# Swapping residues in a nanobody against a DUF6455 protein

The target is a DUF6455 domain-containing protein from Roseobacteraceae.

Target sequence: MQRMLGDPARHFFMTRGVARVMGLNLGAAMACGTLDPHHYEEMVTRCRGCALVEACEEWLSARVEVSAAPPPGCCNAATLSRLKAGR

Starting nanobody, numbered sequentially: EVQLVESGGGVVQPGGSLRLSCAASGFTISRVFMYWYRQAAGIERELIATITPSGRTAYVDSVKGRFTISRDNSENTMYLQMNSLRAEDTGLYYCARLKSLYSTEYYWGQGTLVTVSS

Predicted structure:
Amino acid sequence: MQRMLGDPARHFFMTRGVARVMGLNLGAAMACGTLDPHHYEEMVTRCRGCALVEACEEWLSARVEVSAAPPPGCCNAATLSRLKAGR
Amino acid sequence: EVQLVESGGGVVQPGGSLRLSCAASGFTISRVFMYWYRQAAGIERELIATITPSGRTAYVDSVKGRFTISRDNSENTMYLQMNSLRAEDTGLYYCARLKSLYSTEYYWGQGTLVTVSS
Repeated sequence: MQRMLGDPARHFFMTRGVARVMGLNLGAAMACGTLDPHHYEEMVTRCRGCALVEACEEWLSARVEVSAAPPPGCCNAATLSRLKAGR
Repeated sequence: EVQLVESGGGVVQPGGSLRLSCAASGFTISRVFMYWYRQAAGIERELIATITPSGRTAYVDSVKGRFTISRDNSENTMYLQMNSLRAEDTGLYYCARLKSLYSTEYYWGQGTLVTVSS
């Protein structure tokens, strides 16, 4: 049986949290066109399917400075890295 | 200086079990995120499991339910219990930690070879 998708609200905040720790504002990226809103929805959905949720949440809680990369194993690593490089 | 030494690899039949060890020195394993990676021939190293400072564990889907990460803080050693092994689990297994929480660079062990073959 495939793993059920995680809670939408939890992963909405996790996705934005990882981006914010990397110094990215996903809202601004959508406003300026570097992130399509459909791809943003896909990012949240990928995060909802993530196998590493508890590790990601602890990684986020430990952060006080900007990170060069998302947590190891992040399902959105490719998208987040593209957005960080495009800035 | 930071050192990580993996051991416990070997040859097993499909369905078998192995327990890998990662002995750490130069730091306290319970204060950092620790990771297990594996590398099959011709493939990049892939993350398979992590244990957090608070002791939370997480696994990628391909190993979830079959592999269990743990640690013994008094021995400063992390473990990977691998059950129900499959041919696709064959590879070189590494323990790792990031050099800092802000870095993309890791400290790696030398790896221990796991071969699952009939």

All structures and changes in binding are computed predictions, not measurements.

## Step 1

Problem: What does F33W + L101I do to the starting binder, the first parent?

Solution: It is predicted to diminish binding sharply. The parent's F33, in CDR1, rests against target E58 and W59, and its L101, in CDR3, against target A62. The variant has no reliable placement. Tryptophan may be too bulky, but either swap could be responsible.

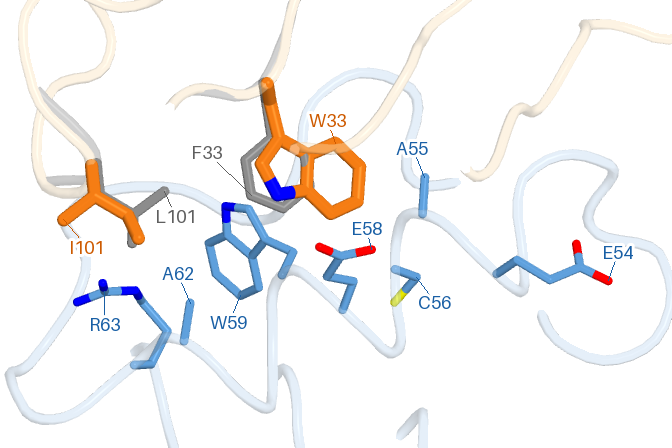
F33W + L101I overlaid on the parent's pose near target E58, W59 and A62, with old side chains gray, new ones orange and target residues blue. In every panel, a dashed line is a polar contact in that particular model; the discussion ignores those that don't recur across predictions.

## Step 2

Problem: How does the binder fare with two added acids, A58E + L98E?

Solution: Predicted binding is about unchanged, so the parent stays. In CDR2, binder E58 keeps alanine's contact with target L52 and adds hydrogen bonds to the target backbone at V53, E54 and A55. In CDR3, E98 still touches target P72, and gains a hydrogen bond to target W59 and a salt bridge to target R63. Repulsion from target E54 and the cost of stripping water from charges may offset these gains.

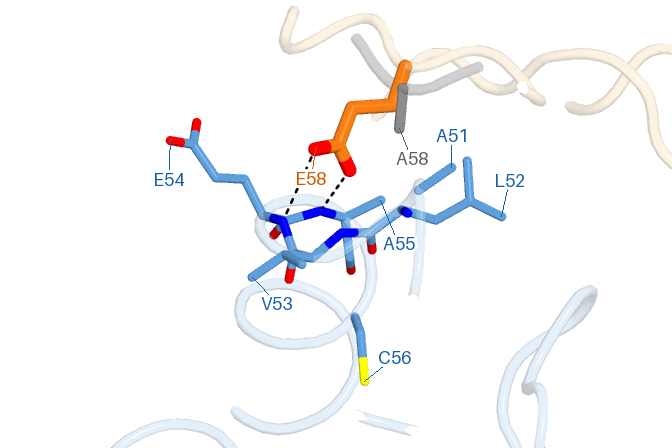
A58E beside target L52, V53, E54 and A55.

## Step 3

Problem: What follows from L101F + Y102F in CDR3?

Solution: Modelled binding falls steeply, and no dependable complex emerges. The pair enlarges the side chain facing target A62 and removes the hydroxyl from a ring lying against target R63 and E65. Two nonpolar rings may suit this charged loop poorly.

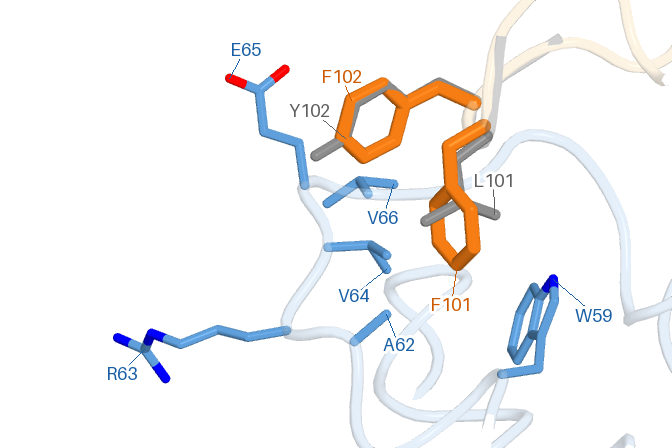
L101F + Y102F near target A62, R63 and E65.

## Step 4

Problem: What is the effect of T52H + L98V?

Solution: The pair is predicted to diminish binding greatly. Binder T52, in CDR2, fits against target A55 and hydrogen-bonds to target E58, while binder L98 touches target P72. The new contacts are uncertain, but histidine may crowd its site and valine may fall short.

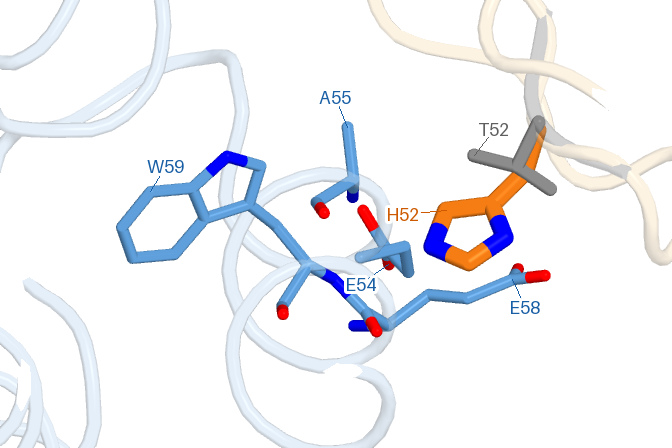
T52H overlaid on the parent's pose near target A55 and E58.

## Step 5

Problem: How does P53R + L101Q + T104F compare with the parent?

Solution: Expected binding is far weaker. In the parent, these positions respectively graze target E58, touch target A62 and touch target A68. With three swaps and no trustworthy structure, the contacts cannot identify a cause.

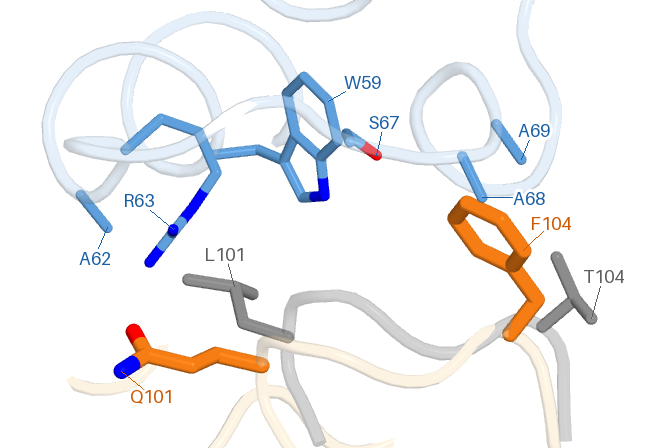
L101Q + T104F overlaid on the parent's pose near target A62 and A68.

## Step 6

Problem: What happens with A58E + Y102T?

Solution: It is predicted to boost binding and becomes the parent. Binder E58 again bonds to the backbone of target V53, E54 and A55, plausibly capping the start of a helix, where free amide groups welcome an acid. Binder T102 touches target E65 and S67, where tyrosine touched R63 and E65. Binder R56 also gains a salt bridge to target E54. Neither swap is tested alone, so the credit belongs to the pair.

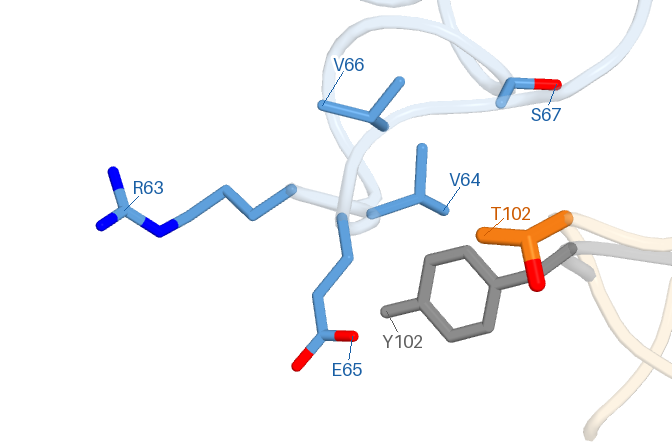
Y102T beside target R63, E65 and S67.

## Step 7

Problem: How does S54R + R56Y in CDR2 change things?

Solution: Predicted binding drops heavily, leaving no convincing arrangement. The swaps remove the serine that hydrogen-bonds to target E58 and the arginine paired with target E54. These acids seem to need well-placed partners, beyond just a positive charge nearby.

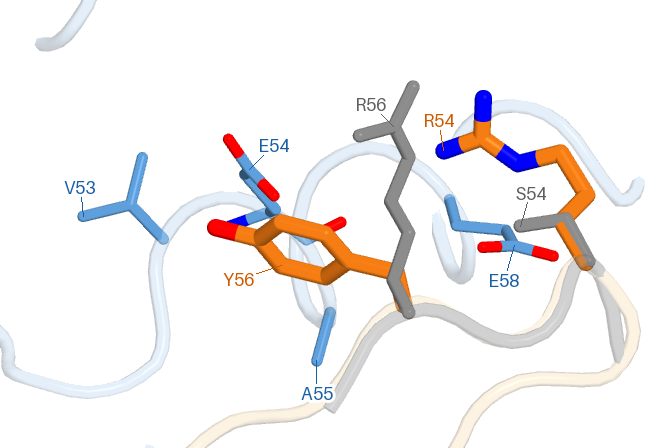
S54R + R56Y overlaid on the parent's pose near target E54 and E58.

## Step 8

Problem: What comes of E58D + L101P in the binder?

Solution: Computed binding holds level, and the parent stays. Binder D58 keeps backbone bonds to target E54 and A55, losing the one to V53 but also the close approach of like charges. Binder P101 makes a backbone hydrogen bond to target R63, where leucine only brushed target W59, A62 and S67. Gains and losses may cancel.

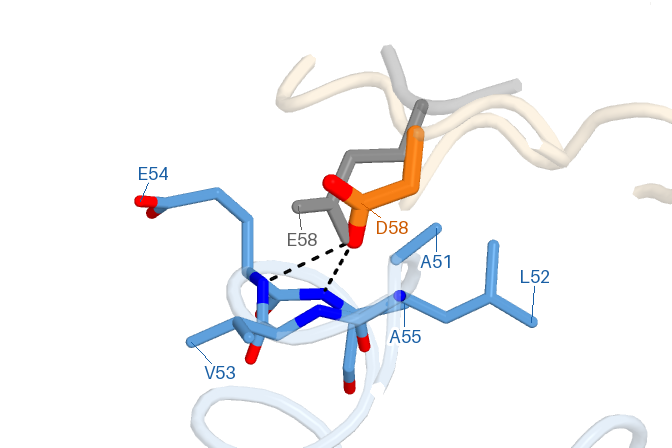
Binder E58D beside target L52, E54 and A55.

## Step 9

Problem: Where does F33L + L101I + Y106K lead?

Solution: The trio is predicted to diminish binding severely. The binder loses its ring against target E58 and W59, while the two CDR3 swaps alter only glancing contacts, including Y106's with target P72. Lost aromatic packing is a plausible cause, though the variant cannot be placed reliably.

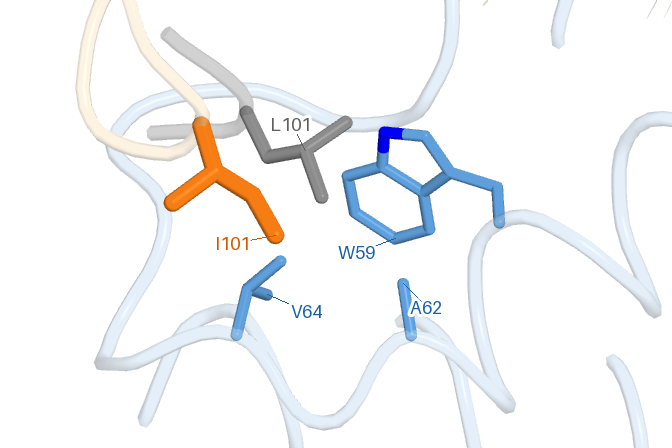
L101I overlaid on the parent's pose near target W59, A62 and V64.

## Step 10

Problem: What does the binder make of R31K + E58D?

Solution: Predicted binding is much the same, and neither swap is kept. Binder position 31, in CDR1, has no lasting target contact either way. D58 retains the backbone bonds to target V53, E54 and A55, suggesting that either acid can serve.

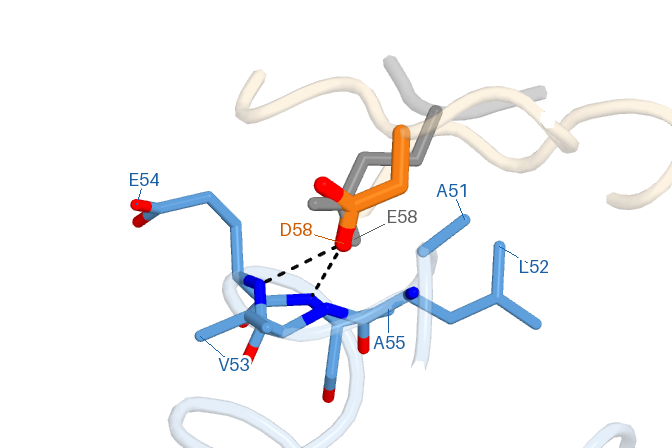
Binder E58D beside target V53, E54 and A55.

## Step 11

Problem: How does T102W + Y106M perform?

Solution: A large loss of binding is predicted, with no clear docking position. The parent's T102 lies against target E65 and S67, and its Y106 skims target P72. Tryptophan may fit the loop poorly, but methionine's effect cannot be separated out.

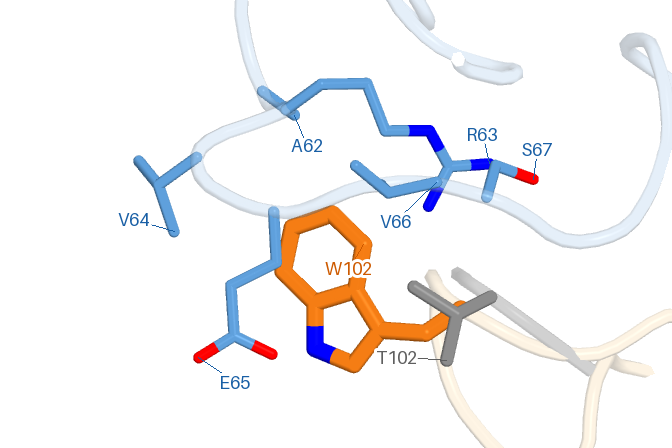
T102W near target E65, V66 and S67.

## Step 12

Problem: What results from L98E + K99P + T104Y in CDR3?

Solution: Together they are predicted to boost binding, and all three carry forward. Binder E98 exchanges leucine's packing on target P72 for a salt bridge with target R63, while binder Y106 settles against P72. Neither P99 nor Y104 holds a steady target contact, though proline may stiffen the binder's loop. L98E was part of a neutral pair in step 2, so the bridge alone may not explain the gain.

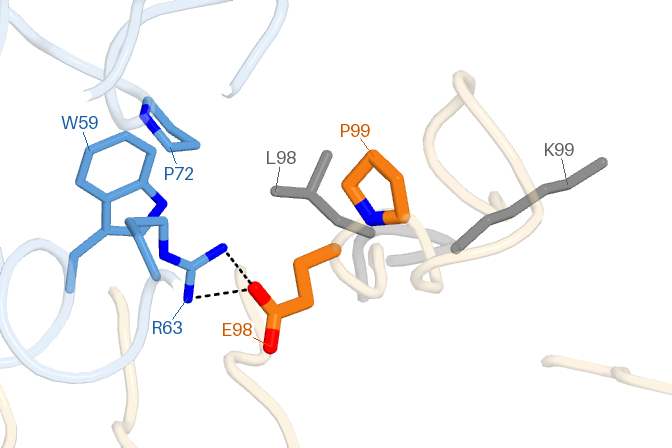
L98E + K99P with target W59, R63 and P72.

## Step 13

Problem: What does F33Y + Y59M do to the binder?

Solution: It is predicted to diminish binding markedly, and the complex becomes uncertain. Tyrosine adds a hydroxyl to the ring against target E58 and W59, where room may be limited. Binder Y59 only brushes target A51 and L52, but could help shape CDR2.

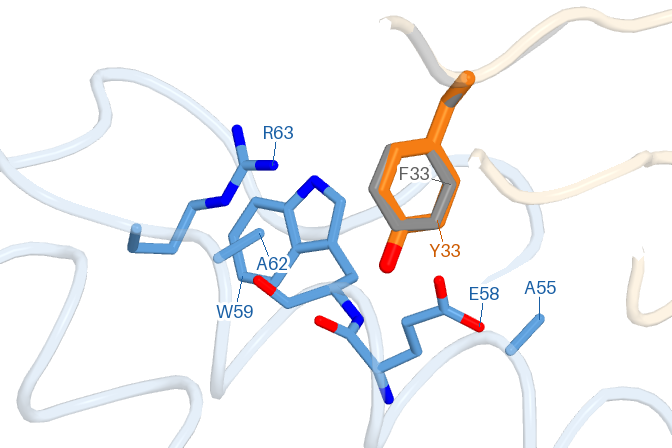
F33Y overlaid on the parent's pose near target E58 and W59.

## Step 14

Problem: How does Y35F + S54D turn out?

Solution: Modelled binding is far poorer, with no settled placement. Binder Y35, which touches target P72 from CDR1, loses its hydroxyl. S54D puts an acid where serine hydrogen-bonded to target E58, making repulsion a likely contributor.

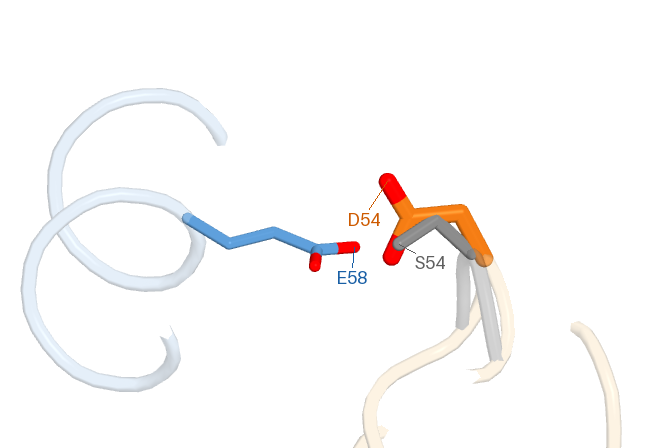
S54D overlaid on the parent's pose beside target E58.

## Step 15

Problem: What is the outcome of P99K + Y106F?

Solution: It is predicted to diminish binding, so the parent stays. Binder position 99 still makes no steady contact, and F106 meets target P72 as tyrosine did. Binder E98 even gains contacts with target W59 and P72, and binder Y104 with target A69. The contacts do not explain the loss; a looser CDR3 might.

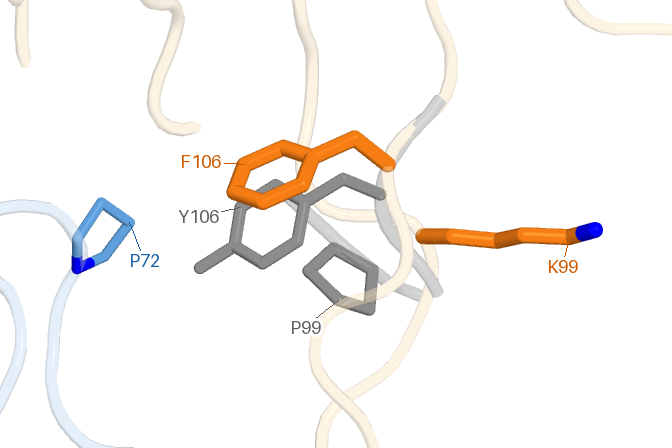
P99K + Y106F with target P72.

## Step 16

Problem: How does the binder respond to E58F + Y106M?

Solution: Expected binding plunges, and no credible complex is found. Phenylalanine cannot accept the hydrogen bonds that binder E58 takes from the backbone of target E54 and A55. That may explain the result, although the ring against target P72 is also lost.

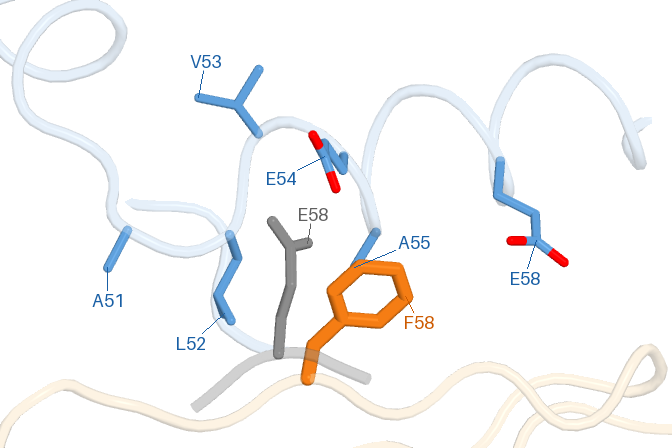
Binder E58F near target L52, E54 and A55.

## Step 17

Problem: What does L101P + Y106L bring?

Solution: The pair is predicted to boost binding and is kept. Where binder L101 touched target V64, P101 lies against target E65 and forms a backbone-to-backbone hydrogen bond with target A68, perhaps by fixing the loop's shape. Binder L106 preserves the contact with target P72, and framework L47 gains one with target L52. L101P appeared in a neutral pair in step 8, so any benefit may depend on its neighbours.

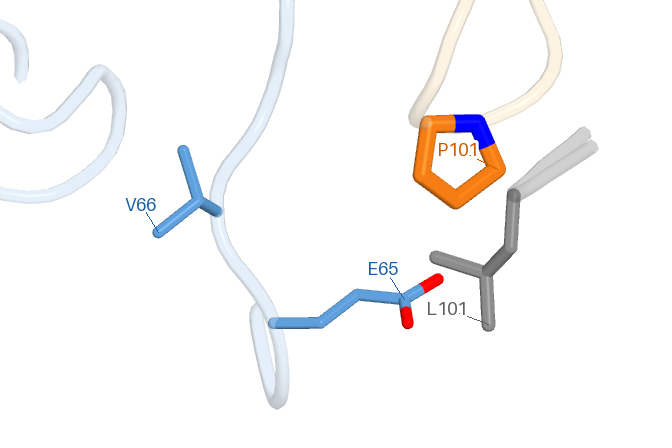
L101P near target E65 and V66, with the old binder overlaid on the new pose.

## What the target wants

The best design carries A58E + L98E + K99P + L101P + Y102T + T104Y + Y106L. It has a confidently modelled interface and is predicted to bind far better than the start.

Final sequence: EVQLVESGGGVVQPGGSLRLSCAASGFTISRVFMYWYRQAAGIERELIATITPSGRTEYVDSVKGRFTISRDNSENTMYLQMNSLRAEDTGLYYCAREPSPTSYELYWGQGTLVTVSS

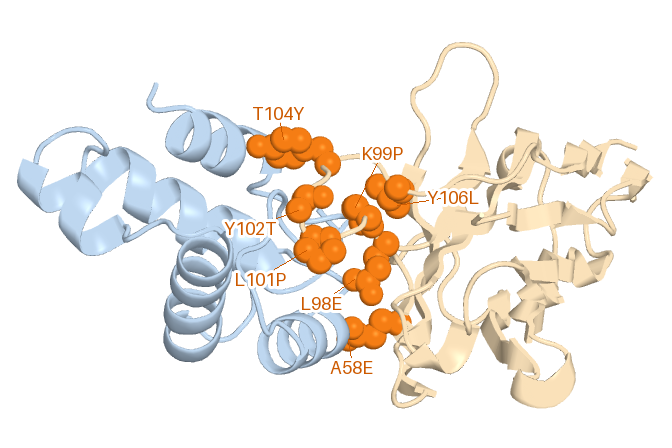
The final complex, with the target pale blue, the binder pale orange and changed side chains as orange spheres.

Along the target's acidic helix, the predictions favor small hydrogen-bonding residues at binder positions 52 and 54, arginine at 56 to pair with target E54 and E58, and either acid at binder position 58 to meet the backbone. They also favor keeping binder F33 against target W59, binder Y35, L47 and L106 around target P72, and binder D61 paired with target R3.

In CDR3, the favored combination has an acid at 98 for target R63, prolines at 99 and 101, threonine at 102, and tyrosine at 104, which in the final complex touches target A68 and A69 and bonds to the A68 backbone.

The predictions argue against replacing binder F33, adding bulk or charge at 52 and 54, or putting a nonpolar ring at 58. Each warning is an inference, since those swaps always come with others.